Side-chain changes in a minibinder against a CENP-V/GFA domain-containing protein

The target, a CENP-V/GFA domain-containing protein: MNATPDIVAAAQERSGGCLCGRIRFTVKGPAVYPHTCSCPHCQKLGGGPMMWWAGFAPDGVTWTNGVEPTWFETFPGEAKRGFCPDCGSRLAAIDSDVPELGIVVTALDNTSGADLVPVNQSFRDNNVRWLPQVPDTQKKSPVG

The starting minibinder, 87 residues long: MVILEVTLYRDEASGKLYLEVRVGNTVGKRPPRDLESLDKQLRRLLREGFEEVLREPGRLARIRTSDPEARRELEKIARALGFRVIE

Structure prediction before any mutation:
């Protein structure tokens, strides 16, 4: 099976973790759908006007300190959000309808990768008036 | 009058499918794994930011996709959720 080439050429490994260091992780491969989200869940969970997300293949994510996040179910049985119970850092998302594991991009040690630049802001009308919205910059083609 | 615009498209950079939902100026999107996940994706988007739309009498849906199979599936889902599908 051939994968579509990506702007980030090689398998790349990035590290991250929570503020206090209890939970650490690595992710492999390119980010999928870097975006921000201003839905009510993201605003309340993140404590800001938006959260910054990127998806990674689940088999490329490793919790390197042997401690996984604590999970809060935002939709029981369908969606959960991972955080550090010691410091509160928001780290990850697992949704039953999405194949990638979501990573809070600000939990990464280095956020400068081109494949992390948001291509959209979901629920942008919930953004605050004093902050510019993130534009939709995806190049789209028809399905089929 | 409430119109839900549902768009399915492919992102050129990744080759992956995306389901986009718009009501007025509010837009949510999720990347479905495949066509079989469209039901879960549409329902999730509505629950995440459009719950009030599901209670609107006379709610309408417009499906934006060039793929006939995807259109039929999305129309079926929208009707099951109580939308009347329009062109």
């Amino acid at each position: 099976m051939n994968a579509t080439p990506d702007i980030v050429a090689a398998a790349q490994e990035r590290s991250g973790g929570c503020l206090c260091g209890r939970i650490r992780f690595t992710v492999k491969g390119p980010a999928v759908y870097p975006h921000t989200c201003s839905c009510p869940h993201c605003q309340k969970l993140g404590g800001g006007p938006m959260m910054w997300w990127a998806g990674f293949a689940p088999d490329g994510v490793t919790w390197t300190n042997g401690v996984e996040p604590t999970w809060f179910e935002t939709f029981p049985g369908e969606a959960k959000r991972g955080f550090c119970p010691d410091c509160g850092s928001r780290l990850a998302a697992i949704d039953s309808d999405v194949p990638e594991l979501g990573i809070v991009v600000t939990a990464l040690d280095n956020t400068s990768g081109a494949d992390l630049v948001p291509v959209n802001q979901s629920f942008r009308d919930n953004n605050v008036r004093w902050l510019p919205q993130v534009p939709d910059t995806q190049k789209k083609s028809p399905v089929g | 009058m409430v119109i839900l615009e549902v768009t399915l498209y492919r992102d050129e950079a990744s080759g992956k499918l995306y389901l986009e939902v718009r009501v007025g100026n509010t837009v949510g999107k999720r990347p479905p794994r495949d066509l079989e996940s469209l039901d879960k994706q549409l329902r999730r988007l509505l629950r995440e930011g459009f719950e009030e739309v599901l209670r609107e009498p006379g709610r309408l849906a417009r499906i934006r996709t060039s793929d006939p199979e995807a259109r039929r599936e999305l129309e079926k889902i929208a009707r099951a959720l109580g939308f009347r599908v329009i062109e």

Binder strand 1 pairs with the target's C-terminal stretch around Ser141, and strand 3 pairs with the backbone of target Phe123. Strand 2 lies between them, while helix 1 faces target Phe75 and the acidic Glu78, Asp95 and Asp97. All structures and binding outcomes here are computational estimates; none has been measured. Each round mutates the running best, the binder ranked highest so far.

1. Glu20→Arg reverses a strand 2 charge that forms a salt bridge with target Lys140 and lies near target Asp136. The variant likely binds more loosely than the running best and is dropped. It cannot be placed reliably on the target, but repulsion from Lys140 is a plausible cause.

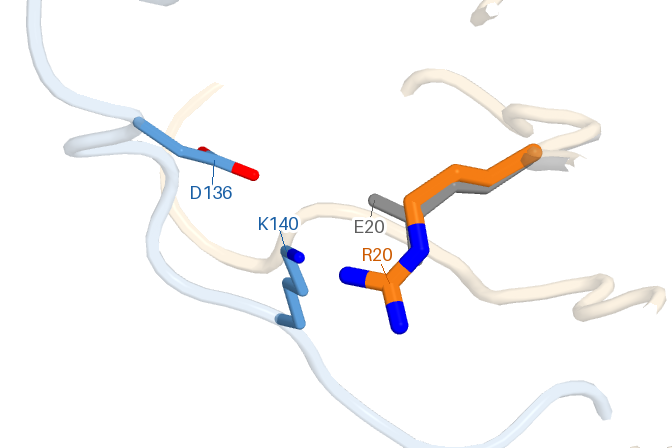
Glu20→Arg, laid onto the earlier design's pose beside target Asp136 and Lys140, with the old side chain gray, the new one orange and target residues blue. Here and below, any dashes link polar atoms that lie close in one sampled model; the text counts only contacts that most of the models share.

2. Ser66→Val replaces a loop residue that hydrogen-bonds to the backbone of target Val143. This leaves the predicted hold about as it was, so serine stays. Valine only grazes Val143, suggesting that the lost bond contributes little.

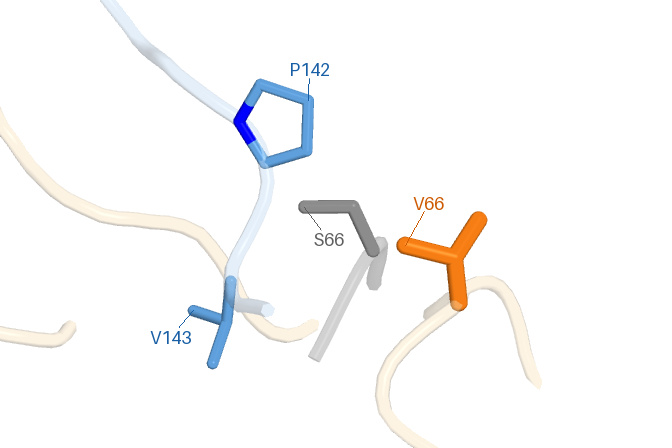
Ser66→Val beside target Pro142 and Val143.

3. Thr26→Asp alters a strand 3 residue that rests against target Phe123 and bonds through its backbone to target Asp125. The variant's modelled binding far outperforms the running best, and it is carried forward. Asp26 contacts both residues and hydrogen-bonds to the backbone of target Arg124 and Asp125. These begin a helix, where exposed amide groups suit a carboxylate, so helix capping may outweigh the repulsion from Asp125.

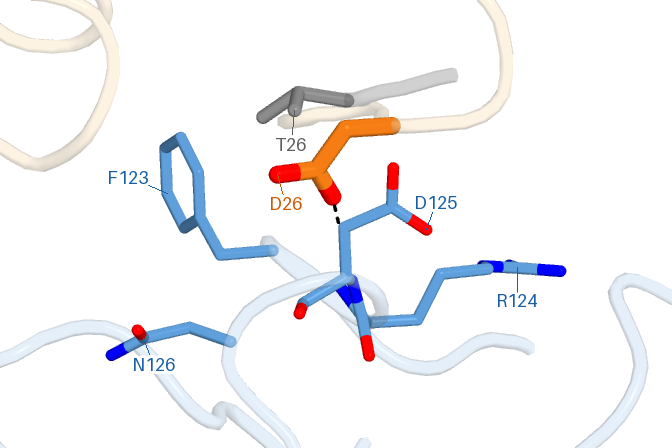
Thr26→Asp with target Phe123, Arg124, Asp125 and Asn126.

4. Asn25→Gly removes a loop side chain at a position that brushes target Arg124 and Asp125. Predicted affinity is roughly maintained, and asparagine stays. Glycine is similarly peripheral, and a new salt bridge from binder Arg22 to target Asp136 brings no evident benefit.

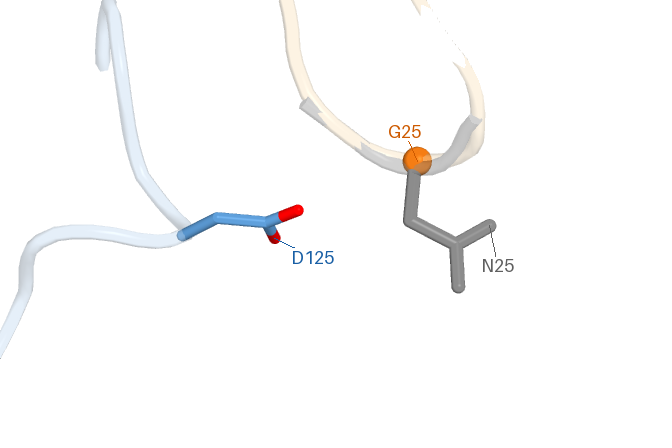
Asn25→Gly near target Asp125.

5. Tyr18→Thr shrinks a strand 2 residue that lies against target Tyr33 and Gln138. The variant is expected to bind less strongly and is set aside. Threonine loses Tyr33 and scarcely reaches Gln138. Other contacts shift too, but the simplest reading is that the ring spans a gap that threonine cannot.

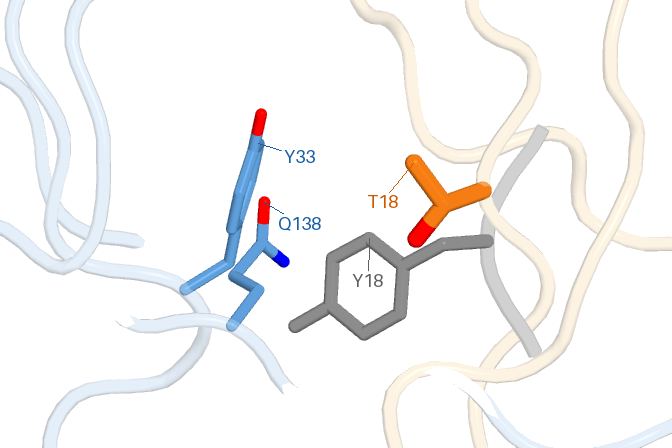
Tyr18→Thr with target Tyr33 and Gln138.

6. Gly28→Ser adds a side chain where strand 3 skims target Ser122 and Phe123. Binding is predicted to be on par with the running best, which keeps glycine. Serine hydrogen-bonds to Ser122 and meets Phe123, but a new polar bond may only repay the cost of displacing water.

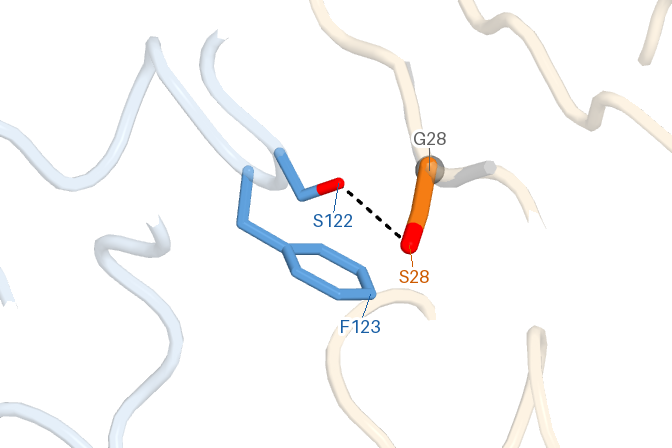
Gly28→Ser beside target Ser122 and Phe123.

7. Tyr9→Trp enlarges a strand 1 ring that hydrogen-bonds to target Gln138 and leans on target Lys140. The mutation leaves the computed hold looser and is not kept. Tryptophan touches both residues without making the hydrogen bond, and binder Asp11 and Tyr18 lose their packing against Gln138. Either the missing hydroxyl or the added bulk could be responsible.

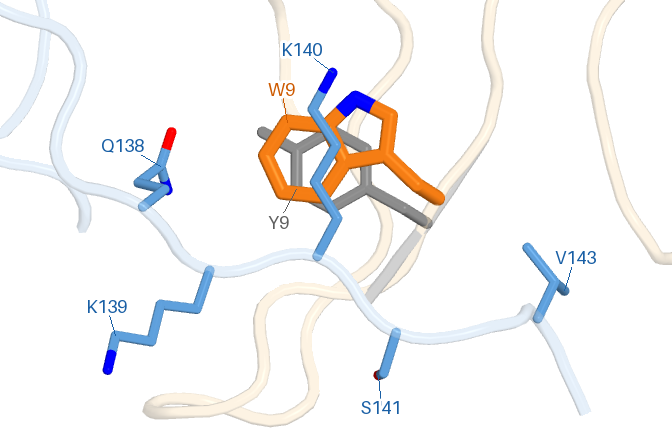
Tyr9→Trp with target Gln138, Lys139, Lys140, Ser141 and Val143.

8. Glu20→Asp shortens the acid paired with target Lys140, while Phe50→Asn replaces a helix 2 ring resting on target Phe123. The variant's predicted binding falls far below the running best, and both are discarded. No dependable pose emerges. Aspartate may not reach the lysine, and asparagine is a poor partner for a phenyl ring, but their effects cannot be separated.

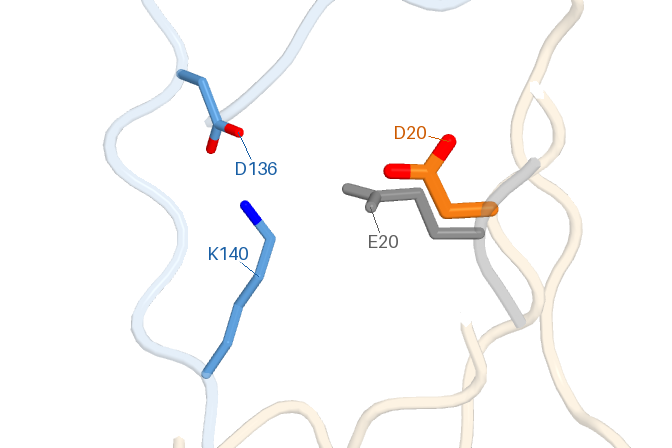
Glu20→Asp near target Asp136 and Lys140.

9. Gly49→Met and Asp67→Ile change two loop residues, the first just reaching target Phe123 and the second sitting against target Val143. Computed affinity decreases sharply, so neither is kept. The variant's placement is too uncertain to supply contacts. The loop might need glycine's backbone freedom, though either mutation could account for the loss.

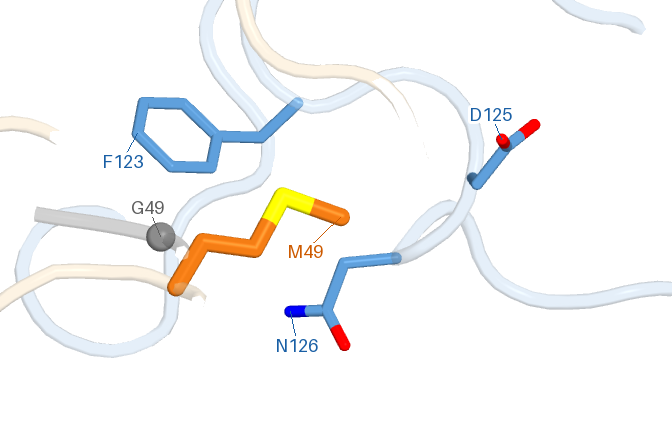
Gly49→Met near target Phe123, Asp125 and Asn126.

10. Arg30→Ala removes strand 3 salt bridges to target Asp95 and Asp97, and Leu45→Ile reshapes a helix 1 residue in faint contact with target Phe123. The variant is predicted to bind more strongly and becomes the running best. Ala30 only brushes target Tyr33, and Ile45 remains marginal. Strand 1 also rearranges: binder Leu8 gains a backbone bond to target Val143, while binder Tyr9 trades its bond to target Gln138 for packing against target Ser141 and Pro142. The contacts do not clearly explain the gain, and neither mutation can take the credit alone.

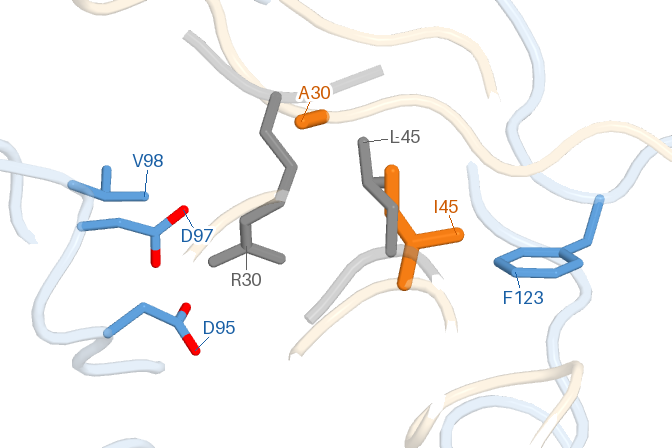
Arg30→Ala and Leu45→Ile with target Asp95, Asp97, Val98 and Phe123.

11. Leu8→Arg changes a strand 1 residue lying against target Val143, and Leu54→Asp changes a helix 2 residue with no lasting target contact. Modelled binding is looser than the running best, so both leucines stay. Arg8 preserves the packing and backbone bond, although binder Asp67 loses Val143 and binder Glu48 loses a salt bridge to target Arg81. Swapping hydrophobic residues for charges may disturb the binder's own packing.

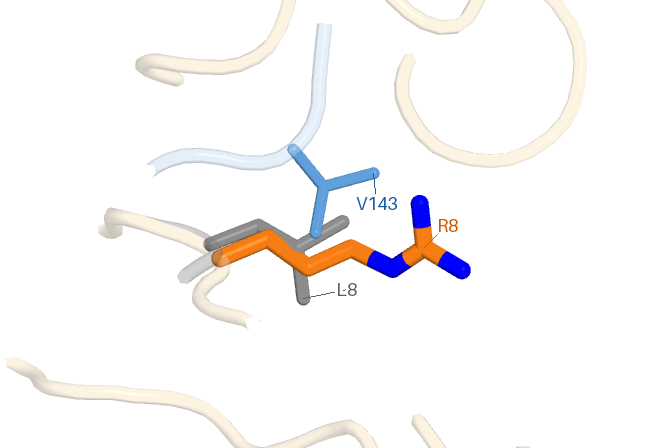
Leu8→Arg beside target Val143.

12. Tyr9→Phe takes the hydroxyl from a ring now touching target Lys140, Ser141 and Pro142, and Ser37→Gly alters a helix 1 residue with no consistent target partner. Together they loosen the predicted hold and are dropped. Phe9 keeps the ring's contacts, and Gly37 grazes target Asp97. Glycine may destabilize the helix, or the hydroxyl may matter, though its bond to target Gln138 is already absent in this running best.

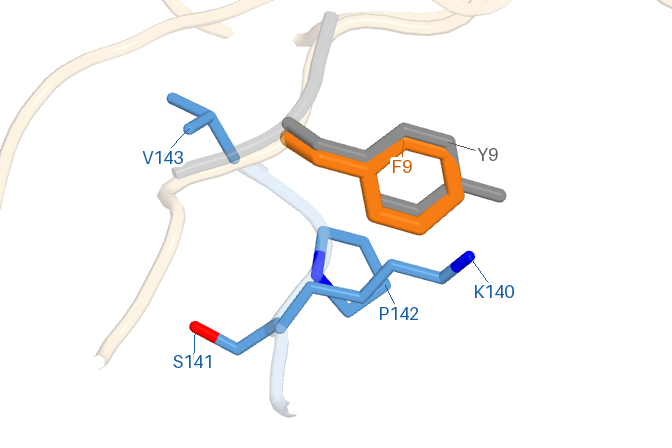
Tyr9→Phe with target Lys140, Ser141, Pro142 and Val143.

13. Gln41→Ala trims a helix 1 residue that now hardly meets target Asp97. The variant's computed binding parallels the running best, and it is not adopted. Alanine's contact with Asp97 is just as faint, suggesting that glutamine's length adds little here.

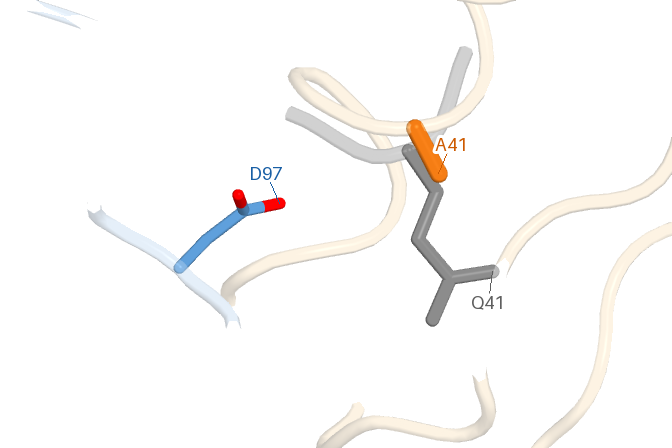
Gln41→Ala near target Asp97.

14. Gln41→Ser puts a small polar residue at the same position, on the fringe of target Asp97. Predicted affinity increases, and the mutation is carried forward. Serine sits against Asp97 and hydrogen-bonds to it, while binder Tyr9 regains its bond to target Gln138. Since alanine brings no gain, the hydroxyl probably matters more than smallness alone.

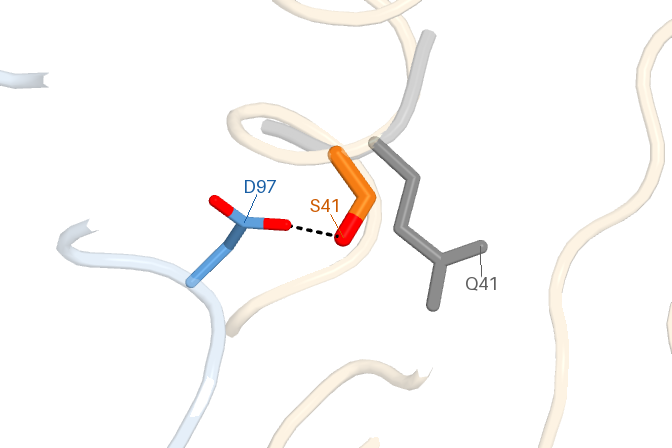
Gln41→Ser near target Asp97.

15. Arg47→Asp reverses the charge of a helix 1 residue lying against target Phe75. The variant is expected to bind about as strongly, and arginine stays. Aspartate also contacts Phe75, so this contact seems indifferent to the sign of the charge.

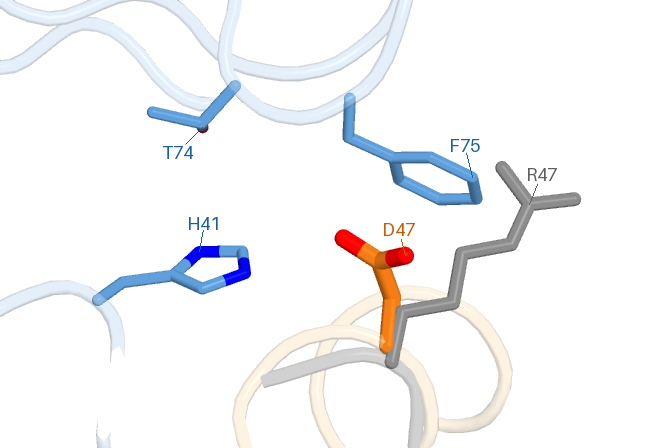
Arg47→Asp with target His41, Thr74 and Phe75.

16. Asn25→His places a ring at a loop position that lightly touches target Asp125. Modelled binding is on par with the running best, which is unchanged. Histidine only skims target Arg124 and Asp125, as glycine does, consistent with a position at the edge of the interface.

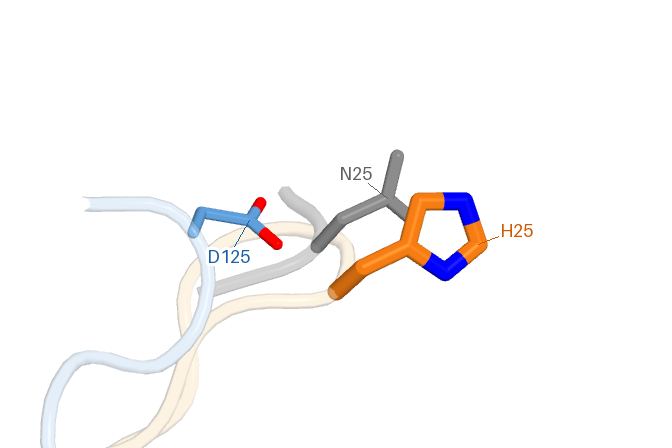
Asn25→His near target Asp125.

17. Glu12→Gly strips a loop residue that both contacts target Lys139 and pairs with its backbone. The predicted hold stays much as it was, and glutamate is retained. Glycine loses the packing but keeps the backbone bond, which is probably the useful part of this contact.

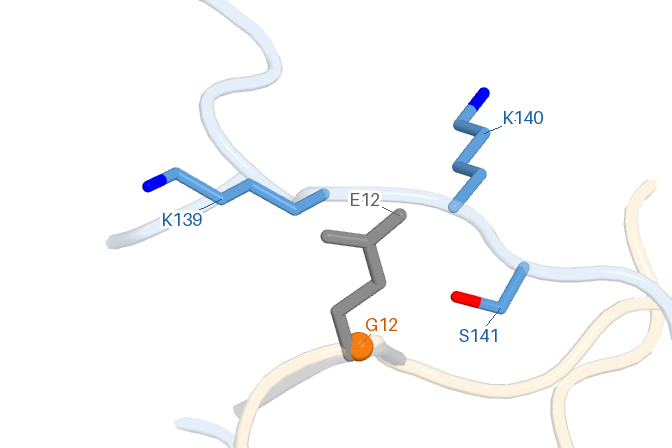
Glu12→Gly with target Lys139, Lys140 and Ser141.

18. Ser66→Asp adds a charge to a loop residue now only brushing target Val143 and Gly144. The variant's predicted binding roughly matches the running best, so serine remains. Aspartate finds no stable target partner. Together with the valine result, this suggests that the interface depends little on this side chain.

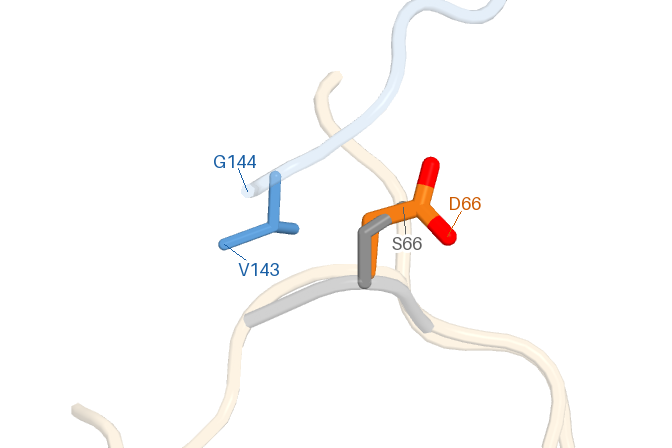
Ser66→Asp near target Val143 and Gly144.

The best design overall comes from round 14. It carries Thr26→Asp, Arg30→Ala, Gln41→Ser and Leu45→Ile, and is predicted to bind far better than the start, with a confidently modelled interface.

Its sequence: MVILEVTLYRDEASGKLYLEVRVGNDVGKAPPRDLESLDKSLRRILREGFEEVLREPGRLARIRTSDPEARRELEKIARALGFRVIE

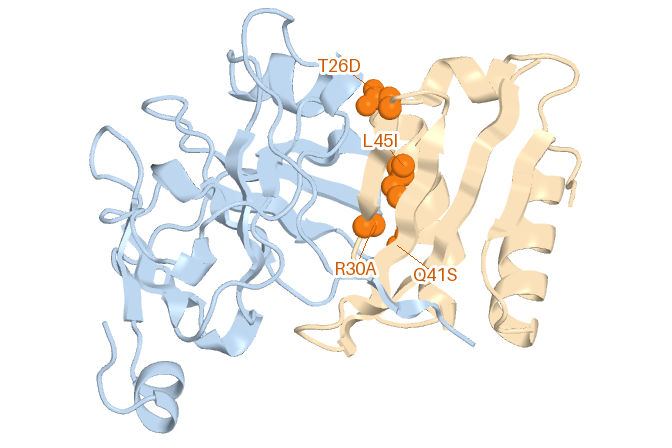
The final complex, with the target pale blue, the binder pale orange and side chains that differ from the start as orange spheres.

Against this target, the predictions favor backbone pairing along binder strands 1 and 3, supported by well-placed polar groups. The clearest preferences are aspartate at binder position 26, facing the backbone of target Arg124 and Asp125, and serine at 41, bonding to target Asp97. Binder Ala30 and Ile45 are favored as a pair. The predictions also favor keeping binder Tyr9 and Tyr18 around target Gln138, and binder Glu20 opposite target Lys140. Binder Lys29 and Arg44 form salt bridges with target acids in the final model, but no round tests them.

Binder positions 12, 25, 28, 47 and 66 tolerate the substitutions tried, without predicted gain. The changes to avoid are arginine at 20, a small residue such as threonine at 18, and tryptophan at 9. More tentatively, because these changes come only in pairs, the predictions favor leaving Leu8 and Leu54 hydrophobic, Phe50 aromatic, and Ser37, Gly49 and Asp67 as they are in the binder.